Substitutions in a minibinder against a Micromonospora cellulose binding domain-containing protein

Target sequence: MNVLAPGGHRGLGVLGPPRRSPSPPASTCALRFSKDTDWGNGYVATVEIVNTGASALDGWTLTWTWPTGWQQVSSGWSANWSQVGTEVRVTSTPDNRRLAAGGGSTSAGFVGTYSGPNVLPGAFRLNGTVCTTR

Starting binder, 92 residues: GKFKFKFDKDFEEQLRLVIEIFEEMAEVLEKIDGEDAEKYGRTFKTLLRLFKRFMRDKKAKQFDPKVFKDLIQIALEMAEKVLEVLEDALGS

In silico complex, binder last:
Amino acid sequence: MNVLAPGGHRGLGVLGPPRRSPSPPASTCALRFSKDTDWGNGYVATVEIVNTGASALDGWTLTWTWPTGWQQVSSGWSANWSQVGTEVRVTSTPDNRRLAAGGGSTSAGFVGTYSGPNVLPGAFRLNGTVCTTR
Amino acid sequence: GKFKFKFDKDFEEQLRLVIEIFEEMAEVLEKIDGEDAEKYGRTFKTLLRLFKRFMRDKKAKQFDPKVFKDLIQIALEMAEKVLEVLEDALGS
């Protein structure tokens, strides 16, 4: 272990600024995307939404962008599901809007269709915040 | 208003009979060796489990009828695949 001595660096150098990339904030949500079954041009999937933050949520919106133009949410349950272009929006119902701090969770499901590669989204956002994926 | 699917008693009873028939088909598939039989059987059981859950959940009586349309259409497509597998296995 090196002992840091105070340095007399006056007059020659600017004390180097600390490296200025702050650490990203810890994620406040986690998202698990699971394909329950897939039959070649369609599938059933479940999304599990976990509030890992310090505050309870009352109402949530989960969003993602499909990487391809042929990936569609055909219908879904346990949430309000919609898709415009490649943008998917999943919103809470009265029965699942409350997610406790520190691990409160809920699940929703959907039927998806595709006519080319079925690629997972690059990111999932809960109330605008990027979630970790599990 | 918007079309919300309602389960009345007559529809629920008829759909339950269809589910029972499809459950028997899935059980037959479990006795047939092969990747296709296992894949279609697993998909069929997943879809039927969702049907049964939605029929028993009070919220399912007021959920989007497109979910039922999608699931029924997929179950019918899987039933066609099951018949092809059965034909191959029985050598008919």

The site on this Micromonospora protein comprises strand residues Thr37, Asp38, Val44, Ser74, Ser75, Gly76, Trp77 and Val111, with Trp39 and Asp95 in loops. All structures here, and all gains, losses and ties, come from computation rather than measurement.

In the starting binder, helix 2 places Thr43 against target Thr37 and Trp39, Thr46 against Thr37, Leu50 against Val44 and Trp77, and Phe54 against Trp77. From helix 3, Lys66 and Asp70 hydrogen-bond to the target's Ser74–Ser75 segment, Val67 lies across Ser75 to Trp77, and Ile74 and Met78 meet Trp39. Each candidate carries substitutions in the binder and is compared with the incumbent, the best design so far.

1. Phe54 to Leu with Lys66 to Arg is predicted to bind worse. On helix 2, Leu54 still rests on target Trp77. On helix 3, Lys66 hydrogen-bonds to the side chain and backbone of target Ser74 and lies against Ser75, whereas Arg66 only grazes them. The lost bonds are a plausible cause, although the two substitutions cannot be separated. The starting design remains the incumbent.

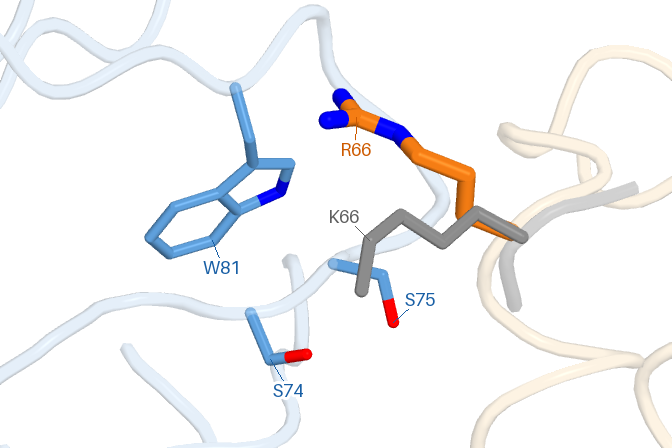
Lys66 to Arg near target Ser74, Ser75 and Trp81, with the old side chain gray, the new one orange and target residues blue. Only one of the repeated predictions is pictured each time, with dashes for its possible hydrogen bonds; the text goes by what most predictions agree on, which may be fewer bonds.

2. Phe63 to Ile is expected to help. This loop position has no stable contact with the target as phenylalanine, but as isoleucine it packs against target Trp77. The compact, branched side chain may fit beside the indole ring more readily, covering more nonpolar surface. This candidate becomes the incumbent, and Ile63 is carried forward.

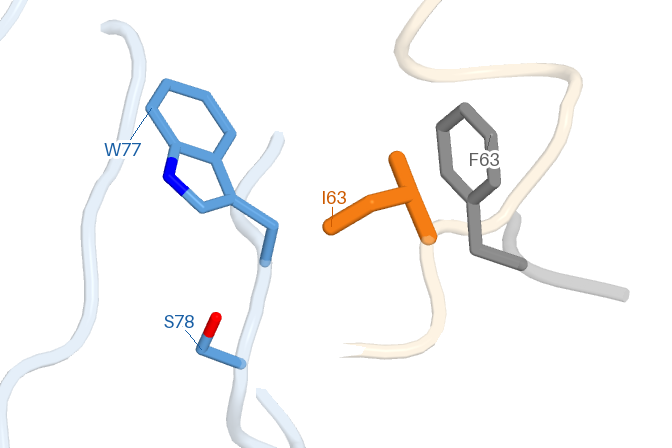
Phe63 to Ile, with target Trp77 and Ser78.

3. With Leu71 to Lys, predicted affinity is much lower. In the incumbent, this helix 3 leucine lies against target Val111; the candidate has no reliably modelled binding position. A charged amine is probably costly in this nonpolar setting, and the substitution is dropped.

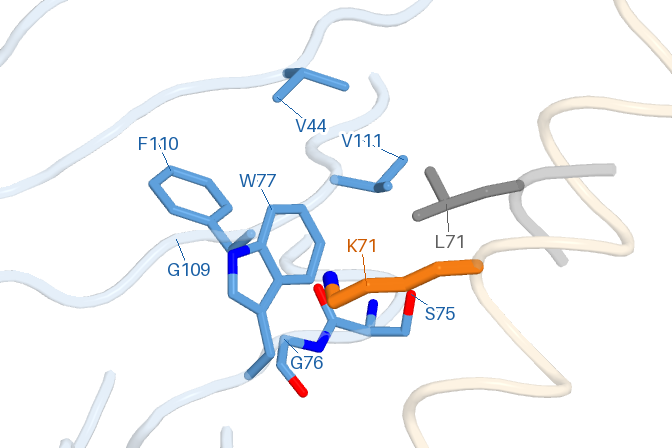
Leu71 to Lys, laid onto the incumbent's pose, with target Val44, Ser75, Gly76, Trp77, Gly109, Phe110 and Val111.

4. Leu71 to Val is predicted to diminish binding sharply. The leucine's contact with target Val111 again gives way to a complex that cannot be modelled with confidence. Valine is nonpolar, so charge cannot account for both results at this position. Leucine's reach and shape probably matter too, whether for meeting the target or for supporting helix 3, and it is retained.

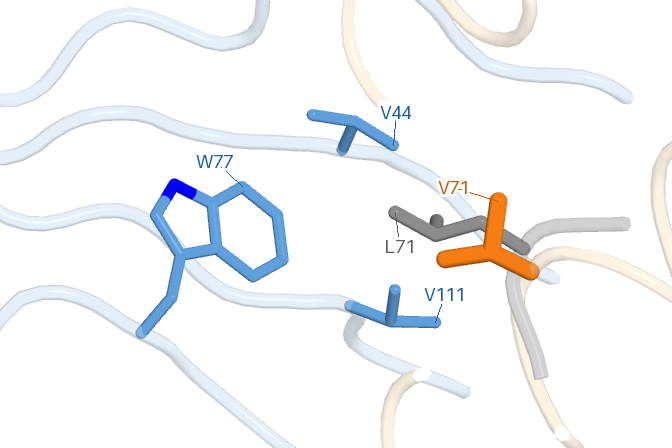
Leu71 to Val, with target Val44, Trp77 and Val111.

5. On changing Thr46 to Leu, the modelled interface deteriorates. The helix 2 threonine packs against target Thr37, while leucine also reaches Asp36 and Val44. However, binder Thr43 loses its contact with target Trp39. The larger side chain may shift the helix, so that wider contact at one position costs fit at another. Thr46 stays.

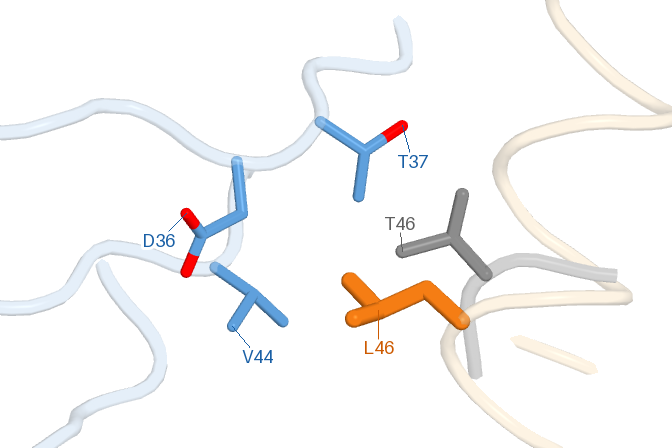
Thr46 to Leu, with target Asp36, Thr37 and Val44.

6. Phe54 to Trp leaves predicted affinity essentially unchanged. Either aromatic side chain sits against target Trp77 from helix 2. Binder Tyr40 gains a contact with target Trp39, and binder Leu71 one with Trp77, without a net benefit. The position appears to have room for a larger ring but no need of one, and the incumbent stands.

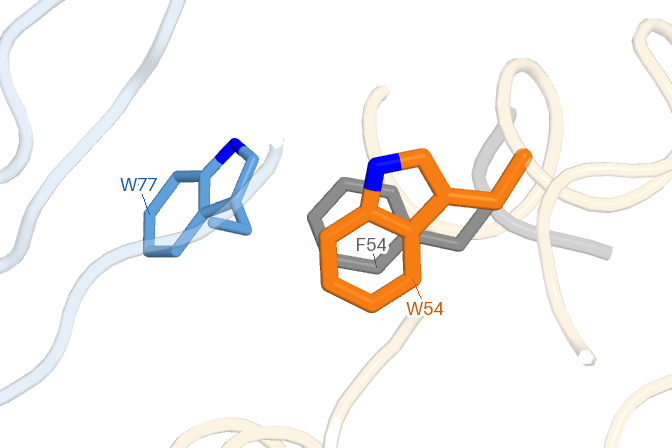
Phe54 to Trp, with target Trp77.

7. Ile63 to Ser is expected to hurt. The loop loses its packing against target Trp77, and the serine finds no lasting partner. New contacts elsewhere, binder Thr46 against target Val44 and a hydrogen bond from binder Arg53 to target Ser78, do not compensate. Neither serine nor phenylalanine engages Trp77 from here, which suggests that isoleucine's advantage lies in that contact. Ile63 is kept.

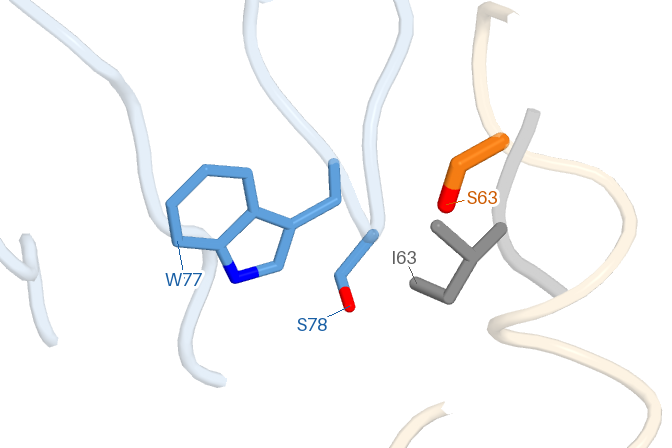
Ile63 to Ser, with target Trp77 and Ser78.

8. The candidate combining Thr46 to His and Val67 to Asn is predicted to bind far worse. In the incumbent, Thr46 meets target Thr37 and Val67 meets target Trp77; after substitution, no dependable pose emerges. Histidine may crowd the first spot, and a polar amide may suit the second poorly, but their shares of the loss are unknown. Neither is adopted.

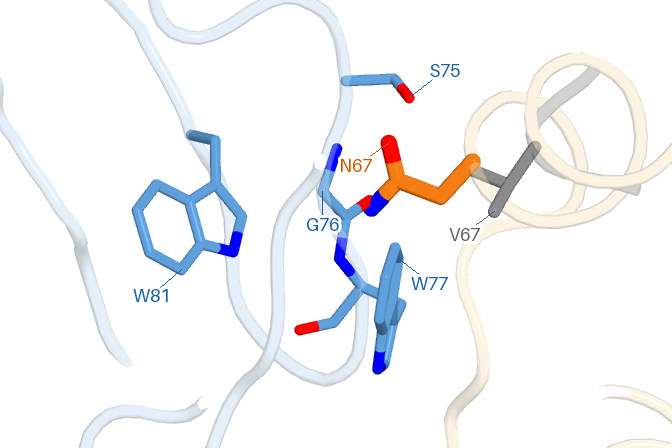
Val67 to Asn, laid onto the incumbent's pose, with target Ser75, Gly76, Trp77 and Trp81.

9. Met78 to Ser is expected neither to help nor to hurt. The helix 3 methionine lies against target Trp39, and the short serine gives up that contact. Meanwhile binder Tyr40 meets target Trp39, Thr46 meets target Asp36, and Leu71 meets target Trp77. These adjustments may offset the loss, or the methionine may contribute little. The incumbent keeps Met78.

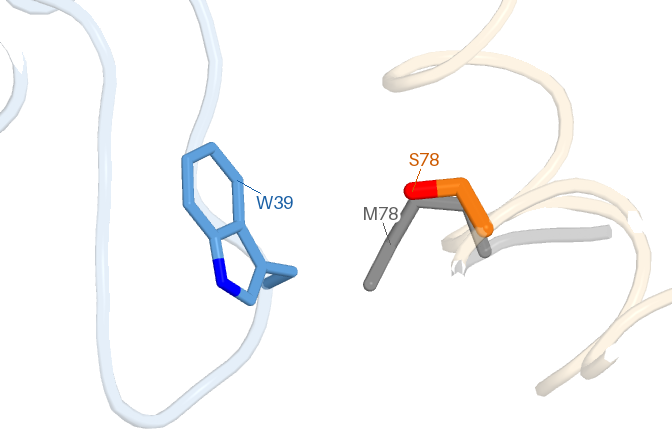
Binder Met78 to Ser, with target Trp39.

10. For Leu50 to Val, the modelled interface deteriorates markedly. Both residues touch target Trp77 from helix 2, and binder Leu71 gains a contact with the same ring, so the contacts do not explain the result. Valine is shorter and less favorable in a helix, and may fill this space less well. Leu50 is retained.

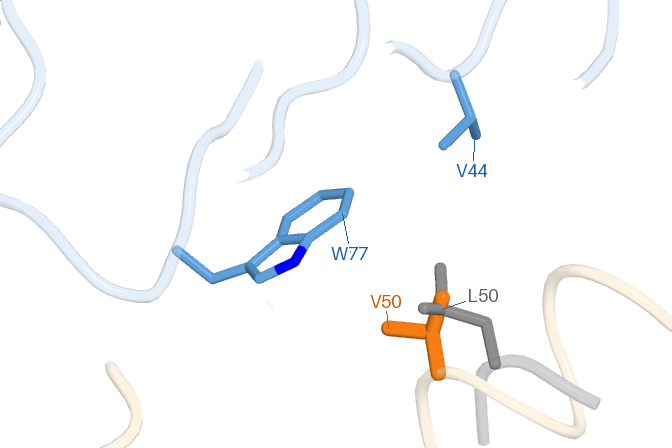
Leu50 to Val, with target Val44 and Trp77.

11. Thr46 to Ser lowers predicted affinity. Serine still touches target Thr37, but the hydrogen bond from binder Thr43 to that residue disappears. Since both a smaller and a larger replacement disturb Thr43, threonine may be the size that best seats this part of helix 2. The incumbent is unchanged.

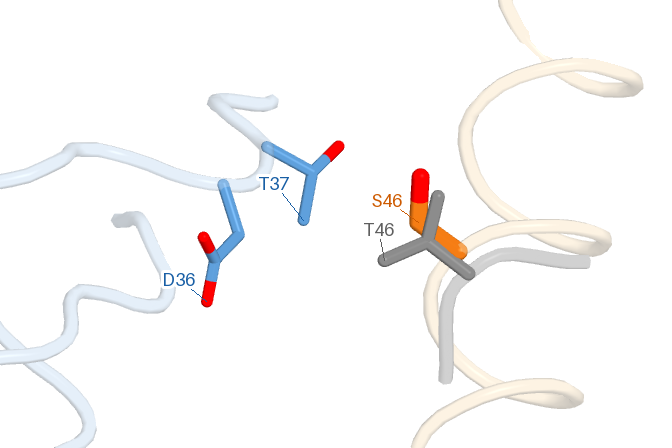
Thr46 to Ser, with target Asp36 and Thr37.

12. Together, Thr46 to Ser and Val67 to Thr are expected to hurt severely. The original residues pack against target Thr37 and Trp77, respectively, whereas the candidate cannot be placed confidently on the target. Ser46 alone is less damaging, which implicates Thr67 in the further loss, at least in this combination. Threonine resembles valine in shape but swaps a methyl for a hydroxyl, so polarity beside Trp77 is a likely problem. Both substitutions are discarded.

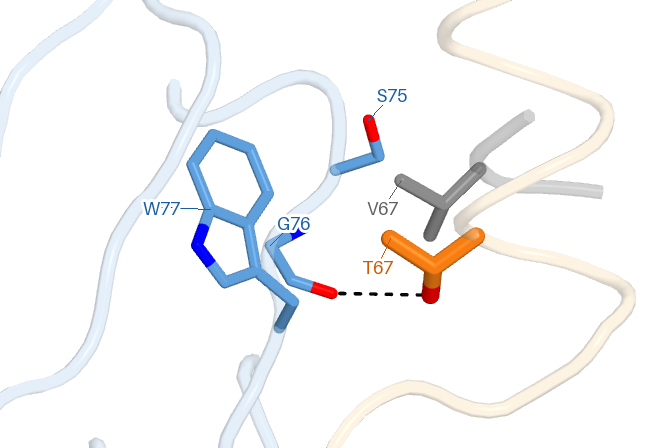
Val67 to Thr, with target Ser75, Gly76 and Trp77.

13. Lys59 to Arg, paired with Met78 to Phe, is predicted to diminish binding. The loop lysine scarcely reaches target Asp95, while arginine lies against it and forms a salt bridge. Phe78 contacts target Trp39, as methionine does. These contacts offer no clear reason for the decline, and neither substitution is tested alone. An exposed salt bridge may be worth little, or the rigid ring may fit awkwardly. The pair is not kept.

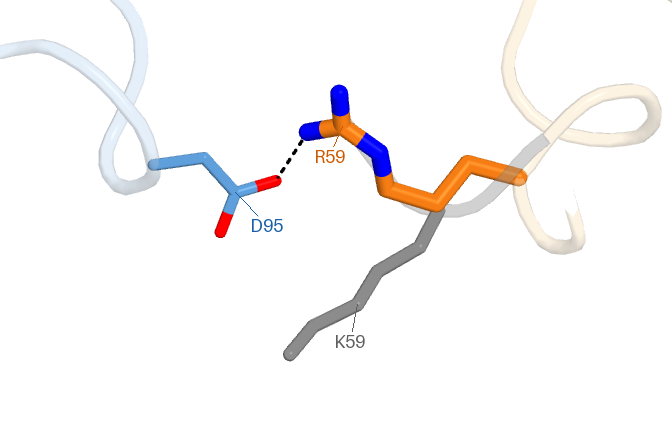
Lys59 to Arg near target Asp95, with the old binder laid onto the new pose.

14. With Ala60 to Ser and Lys61 to Glu, predicted binding is about the same. Neither loop position has a persistent target contact before or after substitution, which probably explains why even a charge reversal is tolerated. The incumbent stands.

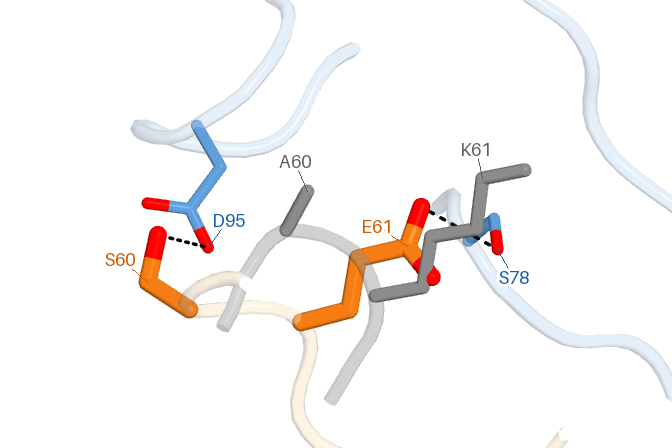
Ala60 to Ser and Lys61 to Glu, with target Ser78 and Asp95.

15. Leu50 to Arg is predicted to bind much worse. Leucine packs against target Trp77, but with arginine no binding arrangement is modelled with confidence. A long, charged side chain probably fits this nonpolar contact poorly. Taken with the valine result, this suggests a need for both leucine's shape and its hydrophobicity, and Leu50 stays.

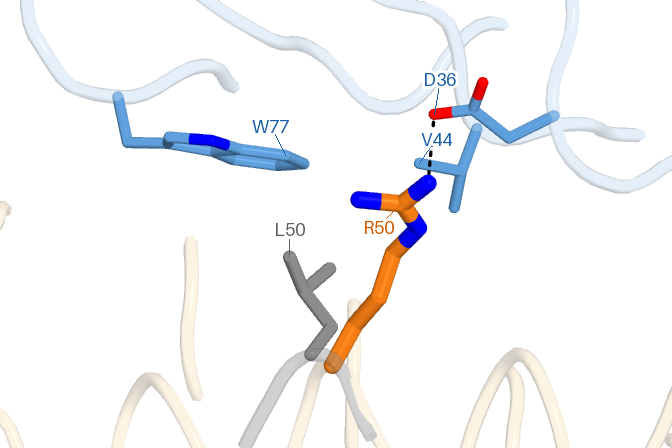
Leu50 to Arg, with target Asp36, Val44 and Trp77.

16. Lys4 to Leu with Thr43 to Val is predicted to boost binding. Position 4, in a loop, has no regular target contact in either form. On helix 2, Val43 keeps the packing against target Trp39 but cannot make threonine's hydrogen bond to target Thr37. A fully nonpolar side chain may suit the tryptophan better, although an indirect effect of Leu4 cannot be excluded. Both substitutions are carried into the new incumbent.

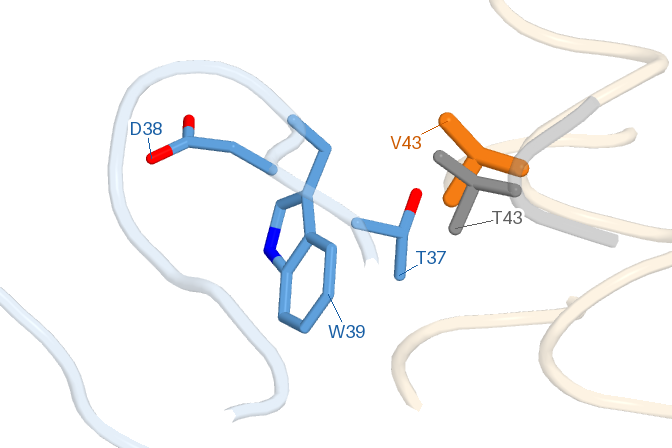
Thr43 to Val, with target Thr37, Asp38 and Trp39.

The best design overall is candidate 16, which differs from the start by Lys4 to Leu, Thr43 to Val and Phe63 to Ile. It is predicted to bind far better than the starting binder, and its interface is modelled with confidence.

Final binder: GKFLFKFDKDFEEQLRLVIEIFEEMAEVLEKIDGEDAEKYGRVFKTLLRLFKRFMRDKKAKQIDPKVFKDLIQIALEMAEKVLEVLEDALGS

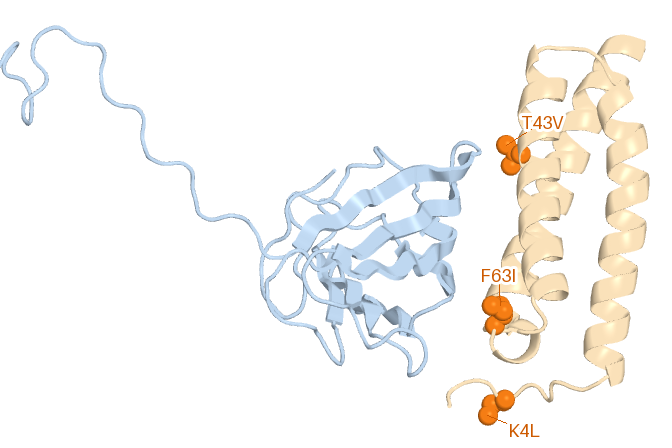
The final complex, with the target pale blue, the binder pale orange and side chains that differ from the start as orange spheres.

The predictions favor a binder that covers the target's two tryptophans with well-fitted nonpolar side chains. Around target Trp77, this means leucine at binder position 50, valine at 67 and an aromatic residue at 54, where phenylalanine and tryptophan are comparable. Isoleucine at 63 and leucine at 71 are also favored, although their contacts with target Trp77 and Val111 are not prominent in the final model. Target Trp39 is covered by binder Val43, Ile74 and Met78, of which the methionine appears dispensable and Ile74 is untested.

On the polar side, the predictions favor threonine at binder position 46, against target Thr37. The final model also retains hydrogen bonds from binder Lys66 to target Ser74 and from binder Asp70 to target Ser74 and Ser75, though neither binder residue is varied alone. The changes to avoid are charge or a shorter side chain at 50 and 71, a larger or smaller residue at 46, serine at 63, and probably polar groups at 67. An added contact or salt bridge does not by itself ensure higher predicted affinity.